# Tuning a minibinder against a Bosea VRR-NUC protein

The target is a VRR-NUC domain-containing protein from an unclassified Bosea.

Target sequence: MGRVSLARTNSKSTSAAPLKEWHLQAAQVKALRRARQAGWPIRVEGDMNAGRRTLRETGIASATGLNAGAADVRVFLPAGRLLMVENKRVVDGKSGRLSKEQKEAHAEFAELGHDLIVIEADTPESAAEQILAAVSLRLGLAVPDWRAPGLDNPN

Starting binder: NREEAQLELLKEAMREFARKEGLSSDEIRRARSAEELAEAMVRVFRREGVVLNEKLAIAVYRALNSFKGVSSRKKTEVYNLFVKKMQEQ

Co-folded model of the target and the binder:
Amino acid sequence: MGRVSLARTNSKSTSAAPLKEWHLQAAQVKALRRARQAGWPIRVEGDMNAGRRTLRETGIASATGLNAGAADVRVFLPAGRLLMVENKRVVDGKSGRLSKEQKEAHAEFAELGHDLIVIEADTPESAAEQILAAVSLRLGLAVPDWRAPGLDNPN
Amino acid sequence: NREEAQLELLKEAMREFARKEGLSSDEIRRARSAEELAEAMVRVFRREGVVLNEKLAIAVYRALNSFKGVSSRKKTEVYNLFVKKMQEQ
Repeated sequence: MGRVSLARTNSKSTSAAPLKEWHLQAAQVKALRRARQAGWPIRVEGDMNAGRRTLRETGIASATGLNAGAADVRVFLPAGRLLMVENKRVVDGKSGRLSKEQKEAHAEFAELGHDLIVIEADTPESAAEQILAAVSLRLGLAVPDWRAPGLDNPN
Repeated sequence: NREEAQLELLKEAMREFARKEGLSSDEIRRARSAEELAEAMVRVFRREGVVLNEKLAIAVYRALNSFKGVSSRKKTEVYNLFVKKMQEQ
């Protein structure tokens, strides 16, 4: 009776570039767009919160309505529902902290009855899996084979 | 075969998950298909009073990704079967 050889996913590599928060967001948006192409009745919008801004760019964003603490990803669901997602990197088993502005925004959203979650992930794949699970449960729909060849192909 | 090898990796991942939660894993070990694995997972969790919520769903999907050599399709198949069966009356 043969034993299956076990190799862990997410094996650490000392040569890998450091994980950045926008890598988590990009993986989530890609996965959700693929799920939309496979039939999920959603719309996905991301924010530039993970991006670096100059002082001028920050001033323009503020003047045009960008609030500190805005969620990283917005998932528009059927029946007028919205899921907001904030990402935090997990580095060496520790998650990044929510800023004061994020805590205040989250509390305000909760008071208004809005749906916001924090996803803590140490890899882009984990971030994508977590948002797919969250959205799948809210839709009552199966997670599609979102990595299948041909999705995100506009042909 | 490749299908059987992938199933064995998913079973080991879920047995490890069950063990960490202090749950019996005997039913999981005996599963011979993705559907039987999902059914076993449901029985194990329901017997212990575990309800399906976002936290559990995330934890299960992450656990199914514990070992290399399993396609995204197979992991997602088992996840979807598990959620569907947990939601059935």

Every structure and binding outcome here is computed, not measured.

## 1. Glu54Pro and Phe67Met

The predicted binding call for Glu54Pro with Phe67Met is a large loss. In the parent sequence, Glu54 on helix 4 lies against target Ile117 and forms a salt bridge with target Arg138, while the binder's loop residue Phe67 rests on target Leu6 and Arg8. The mutant cannot be placed reliably on the target. Proline removes the charge and may disturb the helix, and methionine gives up a flat ring, so either swap could be responsible. Neither is kept.

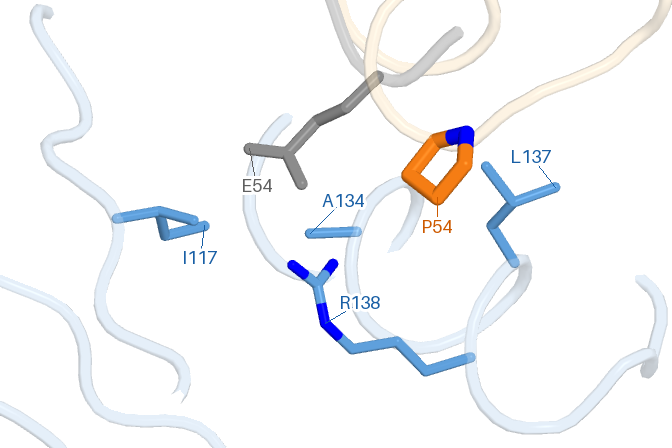
Glu54Pro, with the old side chain in gray, the new one in orange, and target Ile117, Ala134, Leu137 and Arg138 in blue. These views use one predicted model apiece and draw its polar contacts as dashes; some don't hold up in repeat predictions, and the text doesn't count them.

## 2. Lys68Glu

The modelled effect of Lys68Glu on binding, judged against the parent sequence, is neutral. Both versions of this loop residue lie along target Ala7, Arg8 and Thr9 and hydrogen bond to Ala7 backbone to backbone, which probably explains why charge reversal is tolerated. Elsewhere, binder Arg62 leaves target Gln130, binder Tyr79 leaves target Ala133, and binder Lys75 loses its salt bridge to target Glu125. The swap is not carried forward.

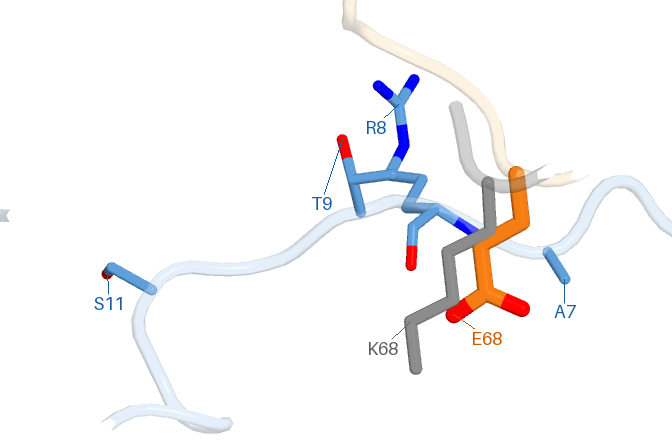
Lys68Glu beside target Ala7, Arg8, Thr9 and Ser11.

## 3. Lys75Trp

Lys75Trp is evaluated for binding, and the prediction is strongly unfavorable. Lys75 on helix 5 pairs with target Glu125, whereas the tryptophan mutant has no dependable binding mode. The previous mutant loses that salt bridge at no net cost, so I suspect the bulky ring more than the missing charge. Lysine stays.

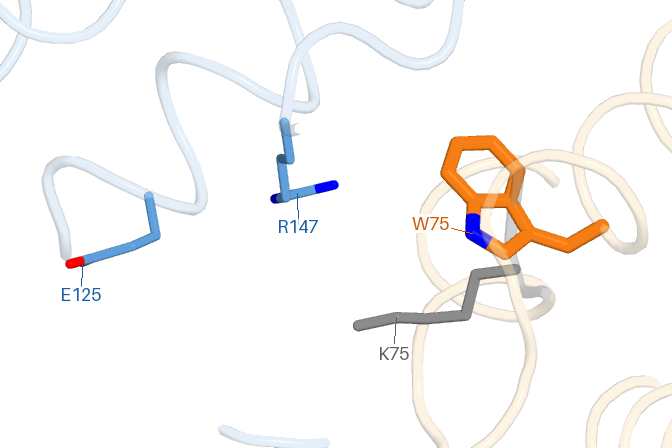
Lys75Trp with target Glu125 and Arg147.

## 4. Tyr61Asn

For Tyr61Asn, the computed binding call is a loss. The tyrosine on helix 4 leans on target Glu129, and with asparagine the binder's placement becomes uncertain. A short polar amide probably cannot cover the surface that the ring does. The parent sequence stands.

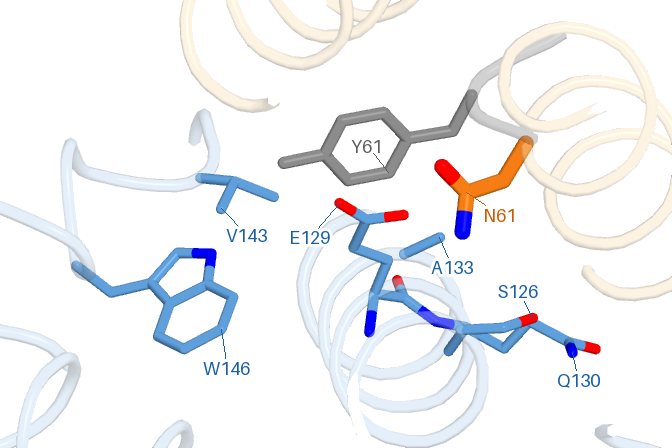
Tyr61Asn among target Glu129, Gln130, Ala133, Val143 and Trp146.

## 5. Lys68Arg

The expected effect of Lys68Arg on binding, relative to the parent sequence, is a reduction. The lysine runs along target Ala7 to Thr9, but arginine yields no convincing complex and is dropped. Since the charge is preserved here and glutamate is tolerated, the contacts offer no clear explanation.

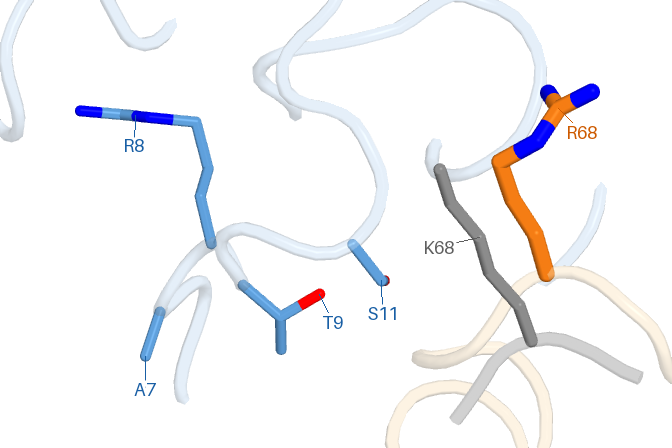
Lys68Arg beside target Ala7, Arg8, Thr9 and Ser11.

## 6. Arg62Val

When Arg62Val is assessed for binding, the prediction is strongly favorable. Valine touches target Gln130 from helix 4, as arginine does, but the binder shifts. Its Ala57 now meets target Leu137, while its Glu12, Glu16 and Asn65 give up, respectively, a contact with target Leu6, a salt bridge to Arg8 and a hydrogen bond to Thr9.

My reading is that a compact nonpolar side chain lets helix 4 settle against the target helix, and that this outweighs the hold on the target's N-terminal segment. This mutant becomes the parent sequence.

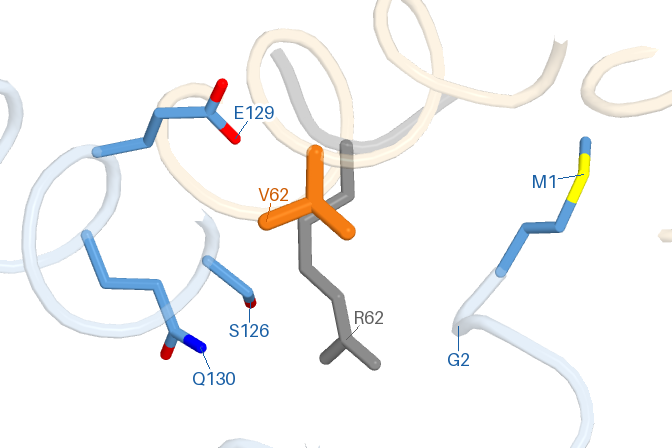
Arg62Val with target Met1, Ser126, Glu129 and Gln130.

## 7. Ala63Met

The predicted binding call for Ala63Met is a large gain. Neither residue at this helix 4 position makes lasting contact with the target, so the effect looks indirect, perhaps through the binder's internal packing. Binder Tyr61 gains contact with target Ala133 and a hydrogen bond to Trp146, and binder Asn65 gains a hydrogen bond to target Arg147.

Meanwhile, binder Val62 eases away from target Gln130, and binder Lys75 loses its salt bridges to target Glu125 and Glu129. Met63 joins Val62 in the parent sequence.

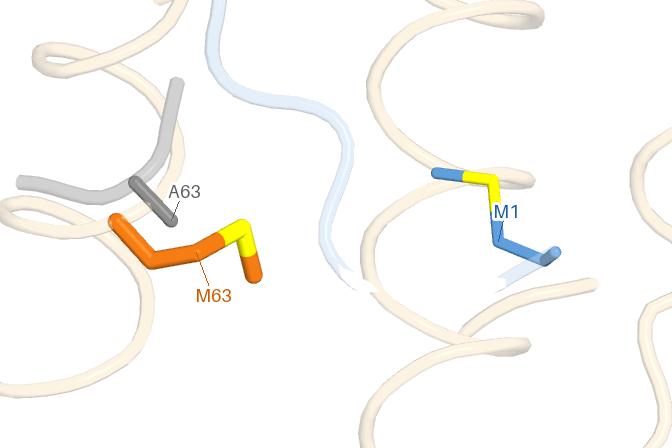
Ala63Met with target Met1.

## 8. Tyr61Phe and Val62Ile

Against the parent sequence, the modelled effect of Tyr61Phe with Val62Ile is a large reduction in binding. Tyr61 sits against target Glu129, Ala133 and Val143 and hydrogen bonds to Trp146, while Val62 only grazes target Ser126, Glu129 and Gln130. The mutant has no trustworthy placement. Phenylalanine lacks the hydrogen-bonding hydroxyl and isoleucine adds bulk, but their effects cannot be separated. Both are discarded.

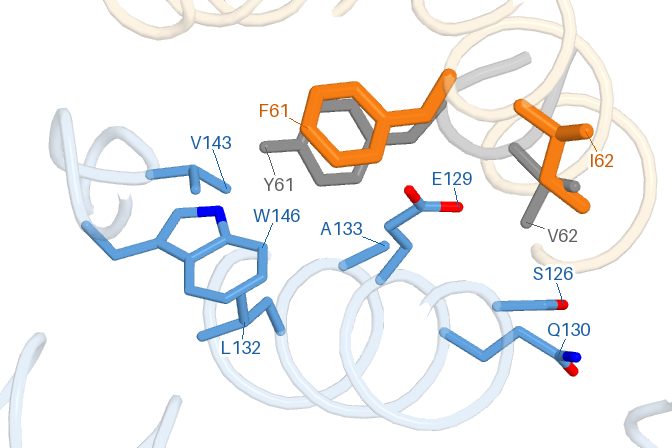
Tyr61Phe and Val62Ile laid onto the earlier design's pose, with target Ser126, Glu129, Gln130, Ala133, Val143 and Trp146.

## 9. Phe67Tyr

Phe67Tyr is evaluated for binding, and the computed call is strongly unfavorable. By now this loop position has no persistent contact with the target, and tyrosine adds none. The binder moves, bringing its Glu54 onto target Leu137 and its Ile58 onto target Ala133 and Ala134. These added contacts do not explain the result. Phenylalanine stays.

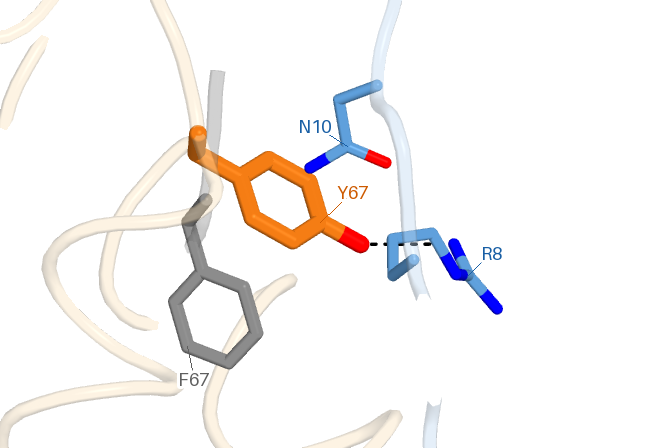
Phe67Tyr with target Arg8 and Asn10, the old binder laid onto the new pose.

## 10. Glu54Asp and Asn80His

The call for Glu54Asp with Asn80His is a large loss of predicted binding. Aspartate keeps the contact with target Ile117 and the salt bridge to Arg138, but sits near the like charge of target Asp115. On helix 5, Asn80 touches target Ala142 and Val143 and bonds to the Val143 backbone; histidine instead touches Leu141 and Ala142 and bonds to the Ala142 backbone.

As the binder shifts, its Leu52 replaces Ala57 on target Leu137 and its Tyr79 engages target Ala133, but the hydrogen bonds to target Trp146 and Arg147 break. Repulsion, the displaced backbone bond or both may be to blame. Neither swap is kept.

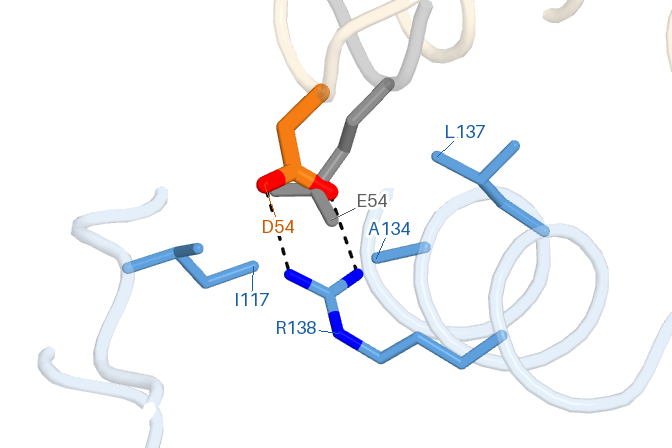
Glu54Asp with target Ile117, Ala134, Leu137 and Arg138.

## 11. Tyr79Phe

The computed effect of Tyr79Phe, compared with the parent sequence, is reduced binding. The ring on helix 5 stays on target Val143 and even adds Ala133. That suggests the hydroxyl contributes something, although it has no evident partner on the target in the parent complex. Tyrosine is retained.

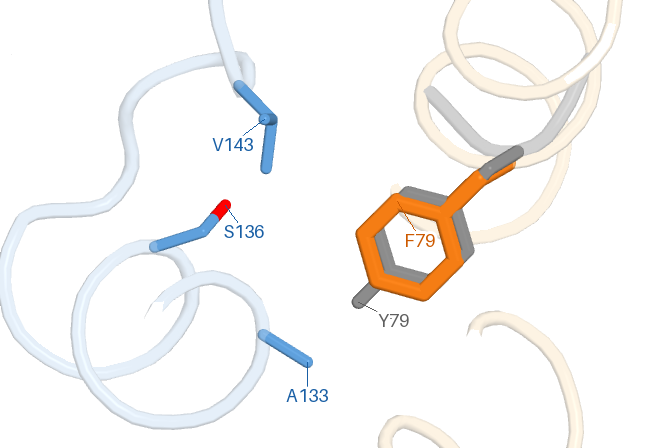
Tyr79Phe with target Ala133, Ser136 and Val143.

## 12. Tyr79Thr

Assessed for binding, Tyr79Thr draws a strongly unfavorable prediction. Threonine loses the contact with target Val143 and merely brushes Leu137, and the binder docks differently. Alongside the milder loss with phenylalanine, this implies that the ring's reach helps seat helix 5. The parent sequence is unchanged.

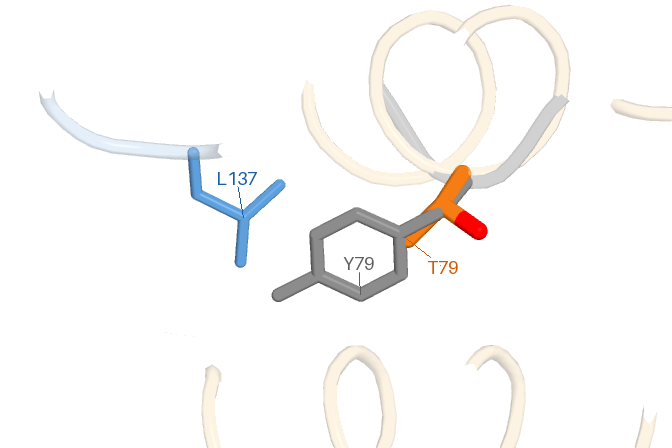
Tyr79Thr with target Leu137, the old binder laid onto the new pose.

## 13. Glu54Asn and Arg73Lys

The modelled binding call for Glu54Asn with Arg73Lys is a large loss. Asparagine leaves target Ile117 and trades the salt bridge with Arg138 for a hydrogen bond. On helix 5, lysine scarcely reaches target Asp145, on which arginine rests. The binder shifts, its Leu52 again replacing Ala57 on target Leu137 and its Tyr79 meeting target Ala133. Both swaps shorten a contacting side chain, and either could matter. Both are dropped.

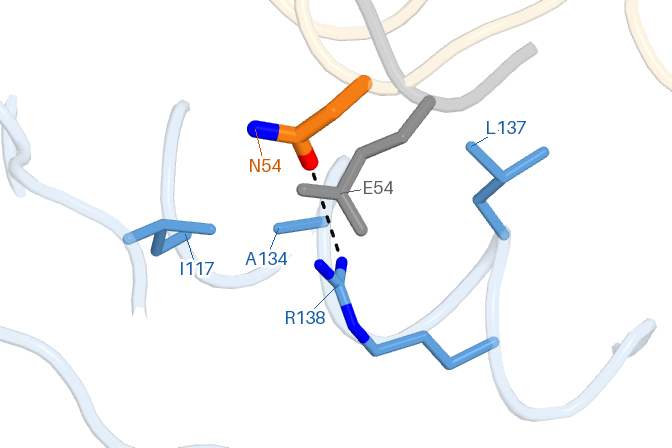
Glu54Asn with target Ile117, Ala134, Leu137 and Arg138.

## 14. Tyr61Asn

In the current parent sequence, the predicted effect of Tyr61Asn is a large reduction in binding. The swap now removes a side chain that spans target Glu129, Ala133 and Val143 and bonds to Trp146, and again no reliable complex emerges. The penalty is steeper than before, plausibly because the tyrosine now does more. It stays.

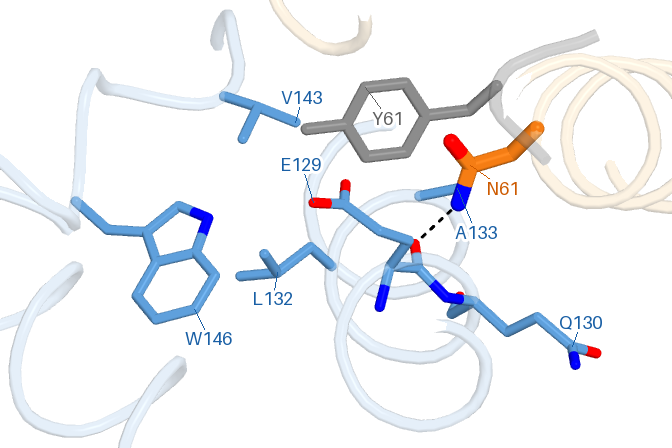
Tyr61Asn among target Glu129, Ala133, Val143 and Trp146.

## 15. Lys68Glu

Lys68Glu is evaluated again for binding, and this time the prediction is unfavorable. Lys68 now only skims target Thr9; glutamate makes no lasting contact, and the binder shifts. These contacts do not account for the loss, but evidently a swap that is neutral in one background need not be in another. Lysine is kept.

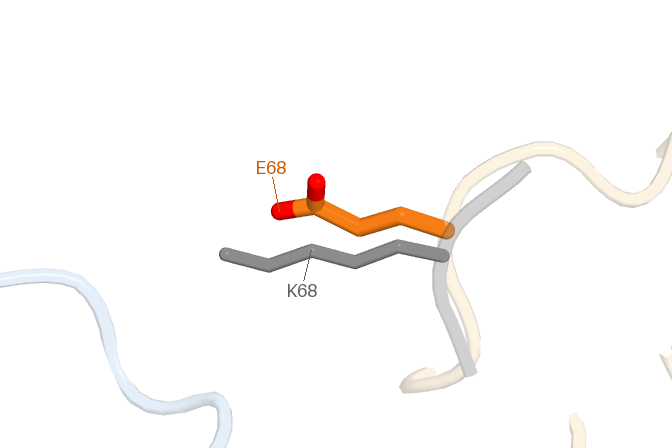
Lys68Glu, the old binder laid onto the new pose, with no target residue close enough to draw.

## 16. Gln6Glu and Leu23Phe

The computed binding call for Gln6Glu with Leu23Phe is a gain. Binder position 6 lies in helix 1 and position 23 in a loop, and neither holds a contact with the target before or after. Yet the binder shifts: its Glu54 takes over from Ala57 on target Leu137, and its Ile58 gains target Ala133 and Ala134.

The same new contacts accompany a large predicted loss with Phe67Tyr, so they cannot be the whole explanation. The effect is presumably indirect, and neither swap can be credited alone. Both are carried forward.

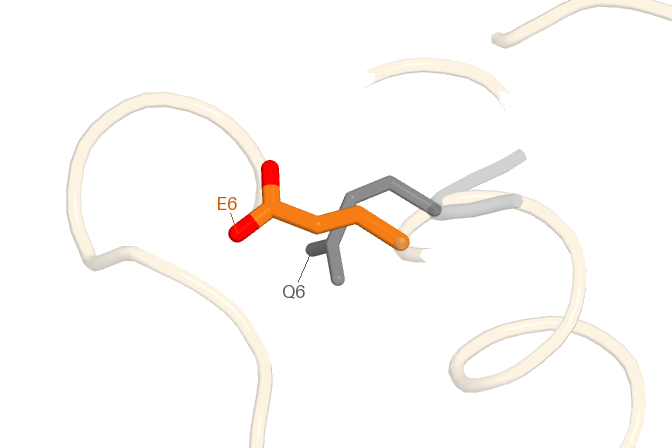
Gln6Glu, with no target residue close enough to draw.

## What the target wants

The best design carries Gln6Glu, Leu23Phe, Arg62Val and Ala63Met. Its interface is confidently modelled, and it is predicted to bind far better than the starting binder.

Final sequence: NREEAELELLKEAMREFARKEGFSSDEIRRARSAEELAEAMVRVFRREGVVLNEKLAIAVYVMLNSFKGVSSRKKTEVYNLFVKKMQEQ

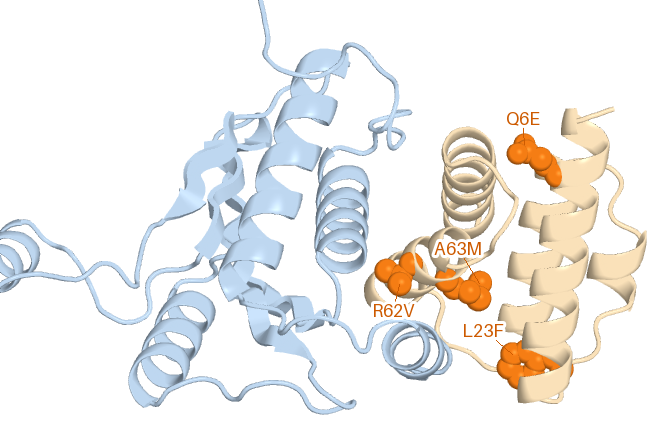
The whole final complex, with the target in pale blue, the binder in pale orange and the side chains that differ from the start as orange spheres.

The predictions favor a binder that lays helices 4 and 5 against the target helix from Glu129 to Arg138 and the following loop through Arg147. Several early contacts with target Leu6 to Thr9 appear dispensable.

On helix 4, they favor a long acidic side chain, Glu54, facing target Arg138, although it is only ever swapped alongside another residue. Tyr61 looks central, with its ring on target Glu129, Ala133 and Val143 and a hydrogen bond to Trp146. Beside target Gln130, compact Val62 is preferred to arginine. On helix 5, Tyr79 against target Val143 fares better than phenylalanine and far better than threonine.

Other contacts are modelled but not tested individually. Nonpolar binder Ile58 covers target Ala133 and Ala134, binder Val83 meets target Leu137, and binder Thr76 meets target Val143. Among the binder's polar residues, Asn65 and Ser72 bond to target Arg147, Asn80 bonds to the target backbone at Val143, and Arg73 rests on target Asp145.

Away from direct contact, the predictions favor Met63, the Glu6 and Phe23 pair, and keeping Phe67 and Lys68. They argue against tryptophan at binder position 75 and against trading the tyrosines at 61 and 79 for small polar side chains.